Substitutions in a minibinder against a Shewanella DUF1090 protein

The binder covered a helical surface of the DUF1090 domain-containing protein from an uncultured Shewanella species, where acidic and basic side chains surround a few alanines and larger aliphatic residues. The binder was a 66-residue miniprotein that presented two helices to this surface.

Target sequence: MLKQYIFLFHHRSMLSRTLTLISLLAFMAISFQSVASESCNQLIGCEQKYCEISQQLNAAKQYNNKNKIKGLTTALDQAKAHCSNAKLKEELTEKISEAKKELADYDADLIAAESAGKKQKVNKYQNKIKEEEVKIKQWEVELTKLKPSPND

Starting binder sequence: DLEEAKEAIRSALRYLRRKRTQVQQEIAESGGSEDSGPLEEMLARIKAIMKALIALLKRLEAAQKQ

This is the structural model for those sequences.
């Protein structure tokens, strides 16, 4: 009698542990890299563009859509011929420079609002500064990831 | 040169903005602010330096527009 109750309780505990282990293995298998359908977001610059066109091309091939296959093959060829990570670096550098200029203006506005005791404006400019700092940090990271490309 | 001077000022402003945030947090964490006078003086100095650097940066930017 007591053994039967302990067995049921232990069986329930083991079932919970096995479900947890199966979930862990399933998560590992799902996060097992390489299915490229979602991985293009991890790339940047020209490599991301090639990845996105290639995914669409593979889908068009899977459905045997001849018109899309031809159009996407041409688009991939054009991207490989013309995309330049050096030009993308120049564009990012310009965006960062402009955002730093805006930060200096927001810093001045914040200091003026604090001196005038204008709490709503203080909050506004603090939020603007945070938003620009996030953008600059993201663009600085992108800038470090851009590698030389053939069309540079 | 002019671009190096502007970049140095932007770097200094980035540092001072971080420092301003840290000092503001320390003032707030003091609670009843038993002795936040030195922290408030430091905050005022940071703001004054930032104001001067912003004015200098704007002058350099205006000189470049010619």
């Amino acid at each position: 009698m007591l053994k039967q109750y302990i067995f049921l309780f232990h069986h329930r505990s083991m079932l919970s542990r096995t479900l947890t282990l199966i979930s862990l293995l399933a998560f590992m298998a799902i996060s097992f890299q390489s299915v490229a359908s979602e991985s293009c977001n991890q790339l940047i610059g020209c490599e991301q563009k090639y990845c996105e066109i290639s995914q669409q091309l593979n889908a068009a091939k899977q459905y045997n859509n001849k018109n899309k296959i031809k159009g996407l093959t041409t688009a991939l060829d054009q991207a490989k011929a013309h995309c330049s990570n050096a030009k993308l670096k120049e564009e990012l550098t310009e965006k960062i420079s402009e955002a730093k200029k805006e930060l200096a203006d927001y810093d001045a506005d914040l200091i003026a609002a604090e001196s005038a005791g204008k709490k709503q404006k203080v909050n506004k400019y603090q939020n603007k500064i945070k938003e620009e700092e996030v953008k600059i940090k993201q663009w600085e990271v992108e800038l470090t990831k851009l590698k030389p490309s053939p069309n540079d | 040169d002019l671009e190096e001077a502007k970049e140095a000022i932007r770097s200094a402003l980035r540092y001072l903005r971080r420092k301003r945030t840290q000092v503001q947090q320390e003032i707030a964490e003091s609670g009843g602010s038993e002795d936040s006078g030195p922290l408030e003086e430091m905050l005022a100095r940071i703001k004054a330096i930032m104001k001067a650097l912003i004015a200098l940066l704007k002058r350099l930017e205006a000189a470049q527009k010619q």

All structures were computed, and effects on binding were scored by a model rather than measured. Each variant carried one substitution in the binder and was compared with the reference, the best design up to that point, which was initially the starting sequence.

I54Y produced a large predicted loss. In the reference, Ile54 on the binder's second helix lay against target Asp107 and Ala108, whereas the tyrosine variant could not be placed on the target with confidence. An alanine lets a partner helix approach closely, and the resulting space was probably too shallow for a phenol ring.

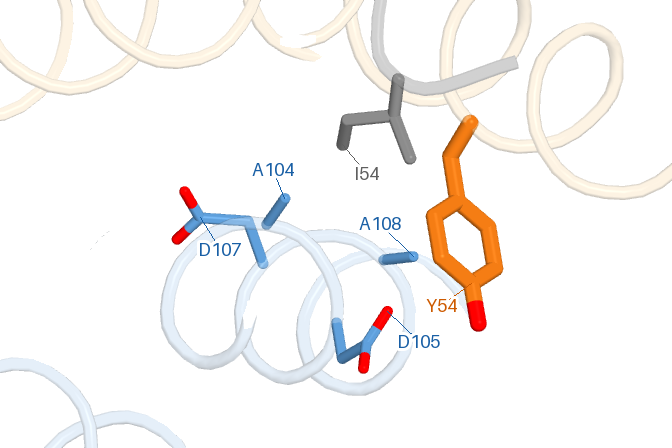
I54Y beside target Ala104, Asp105, Asp107 and Ala108, with the old side chain in gray, the new one in orange and target residues in blue. Dashes in these pictures mark polar contacts in a single prediction; the text counts only contacts that most of the models share.

The E61Q variant was predicted to bind more weakly. Glu61, near the end of the second helix, had rested against target Lys101, which glutamine only grazed. The two side chains are similar in size, so removing the negative charge beside a lysine was the likely cause. New contacts elsewhere, of binder Arg17 with target Ile129 and binder Arg20 with target Leu110, did not compensate.

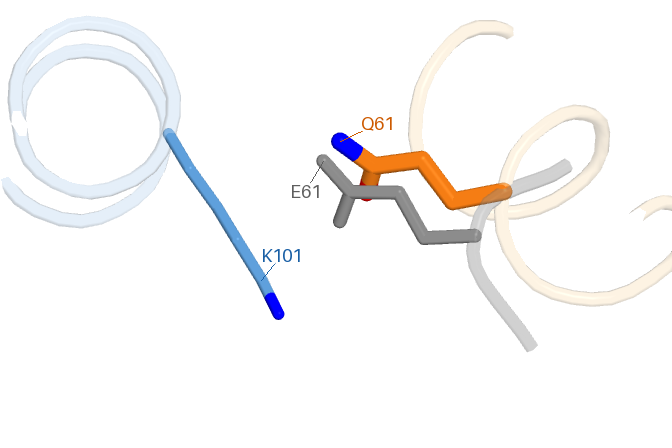
E61Q and target Lys101.

K51Y gave a poorer predicted binder. Lys51 on the second helix made only marginal contact with target Ile111, yet with tyrosine in its place the model found no reliable binding mode. So slight an original contact did not explain the loss.

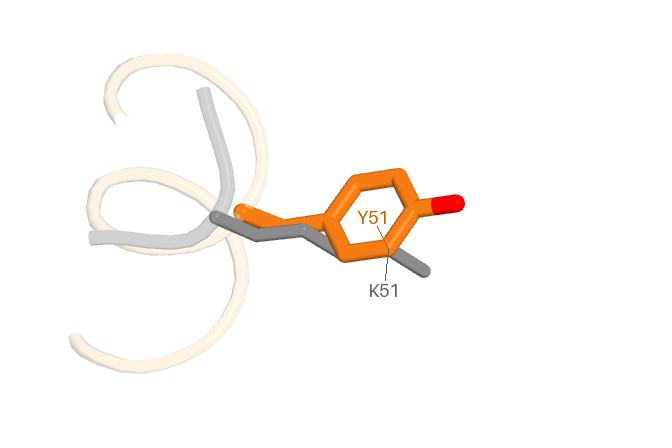
K51Y, with no target residue near enough to be drawn.

With R17E, the modelled interaction became much weaker. Arg17 on the first helix had packed against target Leu103 and formed salt bridges to both Asp107 and Glu133. Glutamate could form neither bridge and would be expected to repel both acids, consistent with the lack of a dependable pose for this variant.

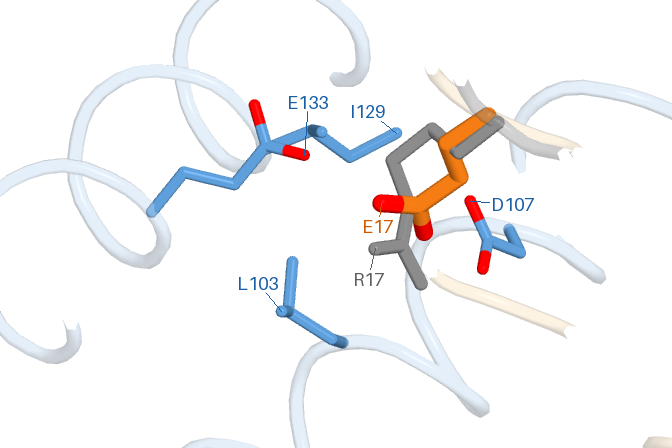
R17E laid onto the reference pose, with target Leu103, Asp107, Ile129 and Glu133.

R20E was far inferior by the score. Arg20, one helical turn beyond Arg17, had supplied another salt bridge to target Asp107, and the placement of the binder became uncertain after the charge reversal. This suggested that the acidic part of the target needed a positive partner at this position too.

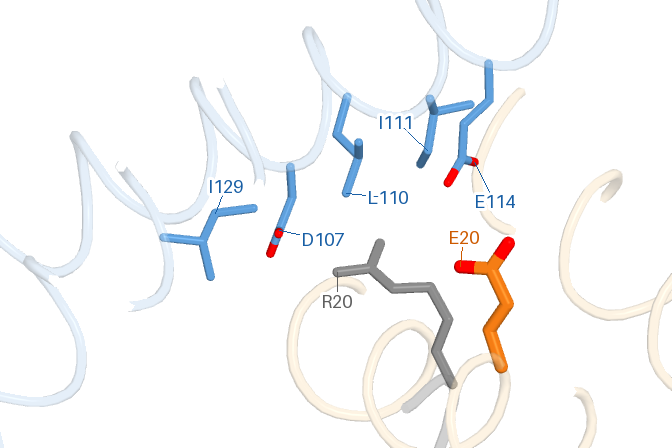
R20E among target Asp107, Leu110, Ile111, Glu114 and Ile129.

A large predicted loss followed K58L. Lys58 on the second helix had paired with target Asp105, and no well-defined complex was obtained with leucine. Although leucine suits a helix, it is shorter and uncharged, and it presumably left the aspartate without a partner.

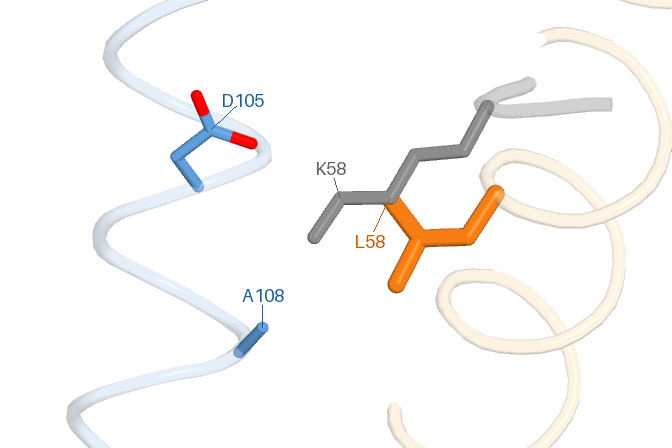
K58L near target Asp105 and Ala108.

The I54H variant was predicted to bind far more weakly. The packing of isoleucine on target Asp107 and Ala108 gave way to an unresolved binding mode. Histidine is smaller than tyrosine, but its flat, polar ring was probably also a poor substitute for a compact aliphatic group at this close approach.

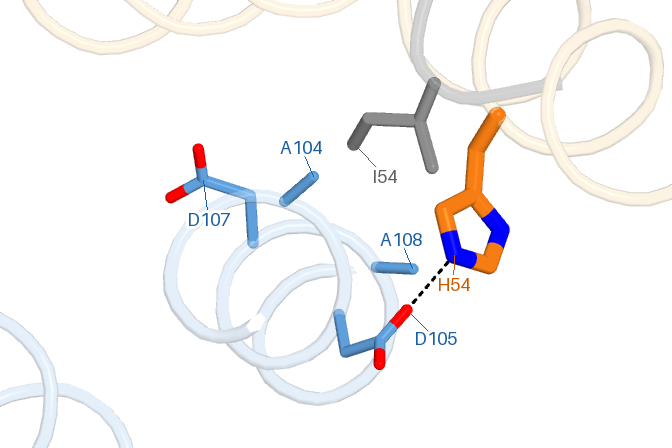
I54H with target Ala104, Asp105, Asp107 and Ala108.

E61F made the design a much poorer predicted binder. Where glutamate had lain against target Lys101, phenylalanine left the model unsure of the binder's position. Like glutamine, it removed the negative charge, and its added bulk and hydrophobicity may account for the greater loss.

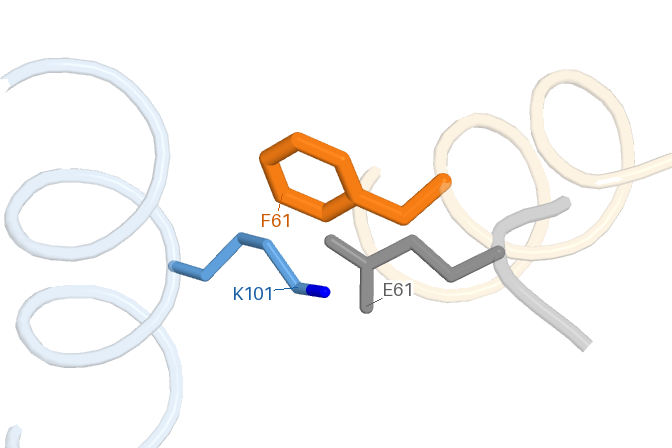
E61F and target Lys101.

R17Y greatly weakened the modelled interaction, and no trustworthy pose emerged. Tyrosine could in principle pack on target Leu103 and donate a hydrogen bond, but it could not reproduce the arginine's salt bridges to Asp107 and Glu133. Together with R17E, this indicated that avoiding repulsion was not enough and that the positive charge itself probably mattered.

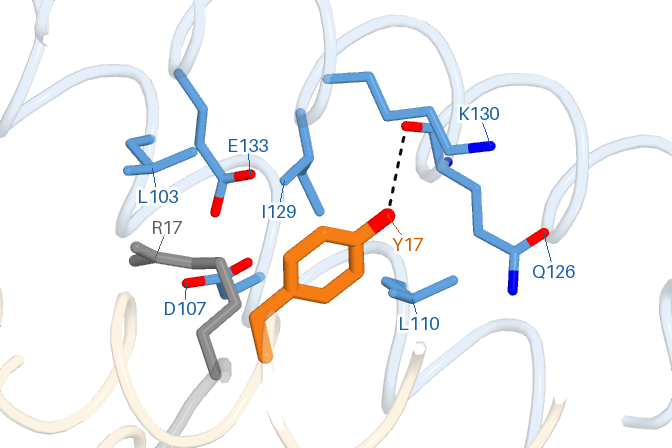
R17Y surrounded by target residues including Leu103, Asp107, Ile129 and Glu133.

For I54M, the predicted loss was large. Methionine is hydrophobic and flexible, yet it yielded no convincing arrangement to replace the isoleucine contacts with target Asp107 and Ala108. Hydrophobicity alone therefore seemed insufficient, and the short, branched shape of isoleucine was the more likely requirement.

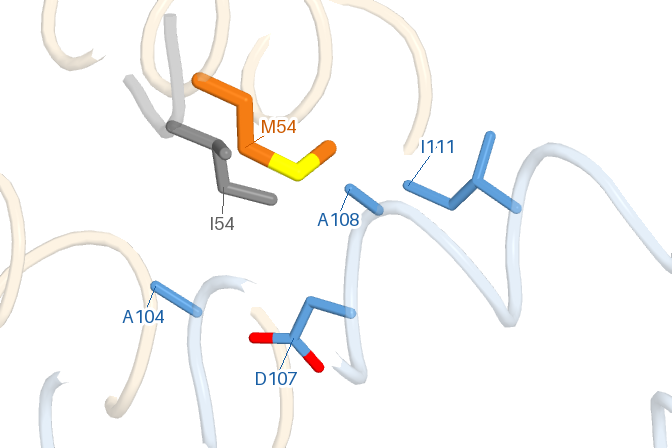
I54M with target Ala104, Asp107, Ala108 and Ile111.

L13F scored far below the reference. Leu13 on the first helix only brushed target Ala104, but the phenylalanine variant could not be docked reliably. The larger ring may have crowded the interface or disturbed the packing between the binder's own helices, although the contacts did not establish either.

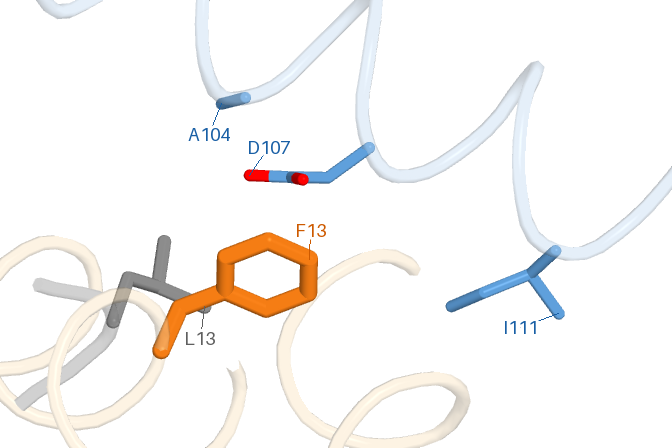
L13F near target Ala104, Asp107 and Ile111.

L13S was predicted to bind much more weakly, again without a settled pose. Because a small polar residue fared as badly as a large aromatic one, crowding could not explain both results. Leucine may have filled a space of just its size and supported the binder's fold, a role that its faint contact with target Ala104 would not reveal.

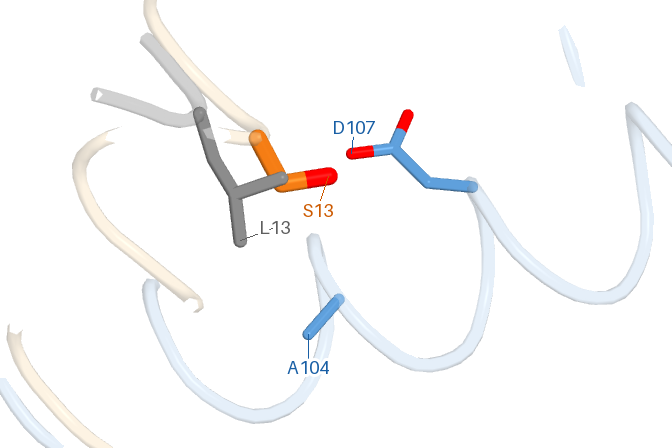
L13S near target Ala104 and Asp107.

T21R produced a large predicted gain. Thr21 on the first helix had made no consistent contact with the target, whereas the longer arginine reached Glu133 and formed a salt bridge. The gain plausibly came from adding a positive charge next to the acidic patch already engaged by binder Arg17 and Arg20, without giving up a contact at position 21. This variant became the reference, and later variants all carried Arg21.

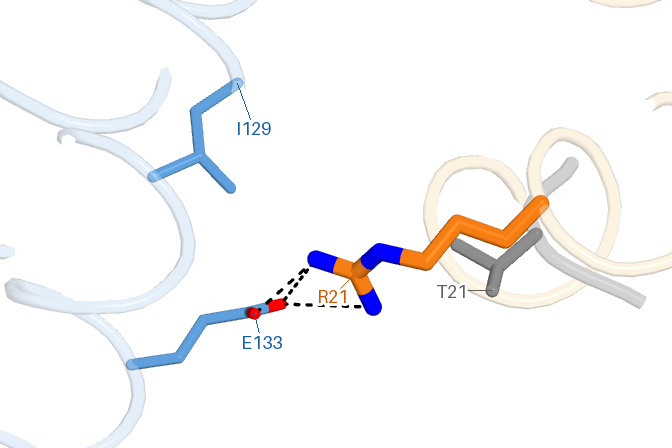
T21R with target Ile129 and Glu133.

K47Q was inferior by the score to the new reference. Lys47 on the second helix had formed a salt bridge with target Glu114, while glutamine hydrogen-bonded to that residue and packed against Ile111. The variant also lost the bridge from binder Arg14 to target Glu140 and the packing of binder Lys51 on target Ile111. A neutral hydrogen bond was apparently an incomplete replacement for the charge pair, though the losses elsewhere may have contributed.

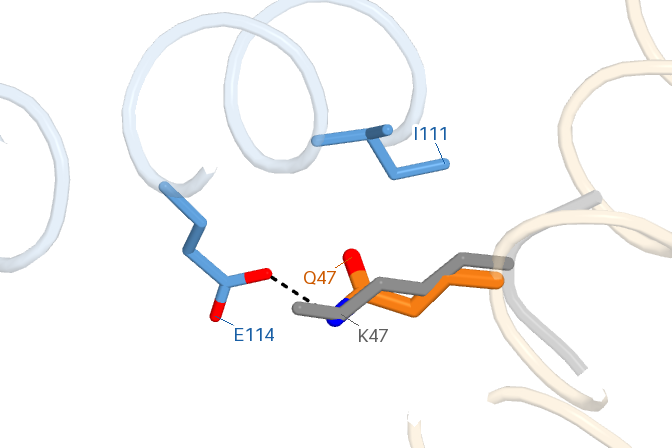
K47Q with target Ile111 and Glu114.

The modelled interaction was far weaker with R20Q. In the reference, Arg20 bridged to target Asp107 and lay against Leu110, but glutamine kept neither contact and only skimmed Glu114. Since both the neutral and the acidic replacement gave large predicted losses, the position appeared to depend on the charge and reach of arginine, even with Arg21 beside it.

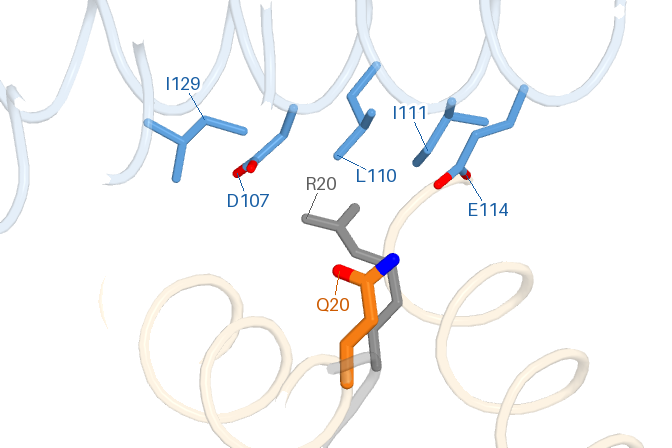
R20Q among target Asp107, Leu110, Ile111, Glu114 and Ile129.

I54F resulted in a much poorer predicted binder. Isoleucine still packed on target Asp107 and Ala108 in the reference, while the phenylalanine variant had no clear position on the target. Its ring lacks the polar groups of tyrosine and histidine, so this result, like that for methionine, pointed to shape as the main constraint.

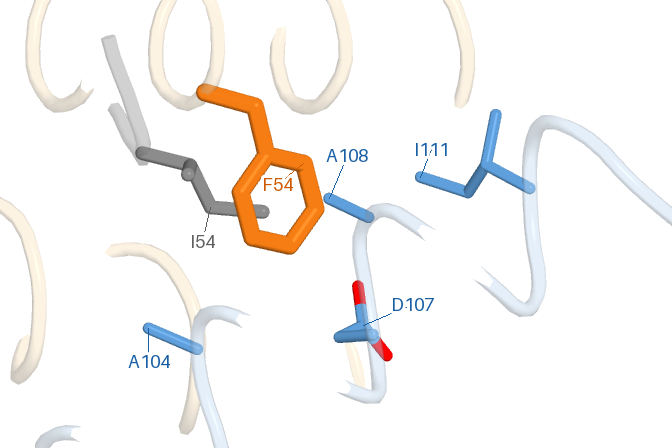
I54F with target Ala104, Asp107, Ala108 and Ile111.

The R10F variant was predicted to bind more tightly. Arg10 on the first helix had packed against target Lys100, and phenylalanine kept that contact while extending it to Lys101. An aromatic ring can lie along the hydrocarbon portions of lysine side chains, and the substitution also removed a positive charge from a basic part of the target. Either effect could have produced the gain, and the substitution was retained.

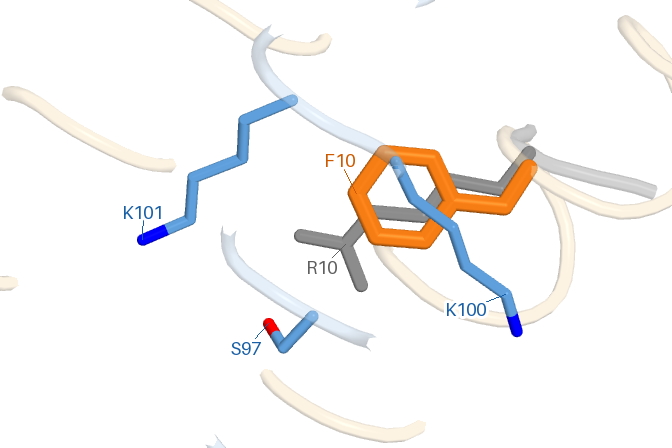
R10F with target Ser97, Lys100 and Lys101.

The best design overall thus combined T21R and R10F. It was far superior to the starting design by the score, and its interface was modelled with confidence.

Final binder sequence: DLEEAKEAIFSALRYLRRKRRQVQQEIAESGGSEDSGPLEEMLARIKAIMKALIALLKRLEAAQKQ

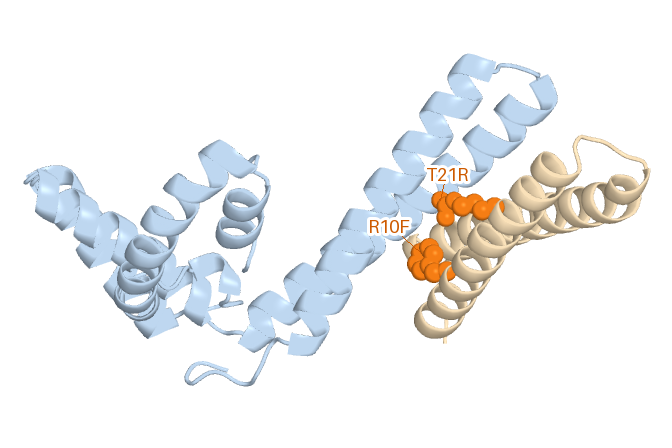
The final complex, with the target in pale blue, the binder in pale orange and the side chains that differ from the start as orange spheres.

Overall, the predictions favored a binder whose charges complemented each part of this surface. The acidic region called for long, positively charged side chains: binder Arg17, Arg20 and Arg21 against target Asp107 and Glu133, with binder Lys47 against Glu114 and binder Lys58 against Asp105. At the basic end, target Lys100 and Lys101 were better matched by phenylalanine than by arginine at binder position 10, and Lys101 by glutamate at position 61. The final model also contained salt bridges from binder Glu7 to target Lys100 and from binder Arg14 to target Glu140, and a hydrogen bond from binder Gln24 to target Glu114, none tested by substitution.

Between the charged regions, the predictions favored aliphatic side chains of a particular shape: Ile54, which in the final model lay on target Ala104, Asp107 and Ala108, and Leu13, despite its minimal contact. Lys51, beside target Ile111, was also preferred to tyrosine. The changes to avoid were neutralizing or reversing the charges that face the target's acids, removing the acid at position 61, changing the size of residue 13, and putting a ring or a longer chain at position 54. Of the positions where an aromatic residue was tried, only position 10, lying against the two target lysines, gave a predicted gain.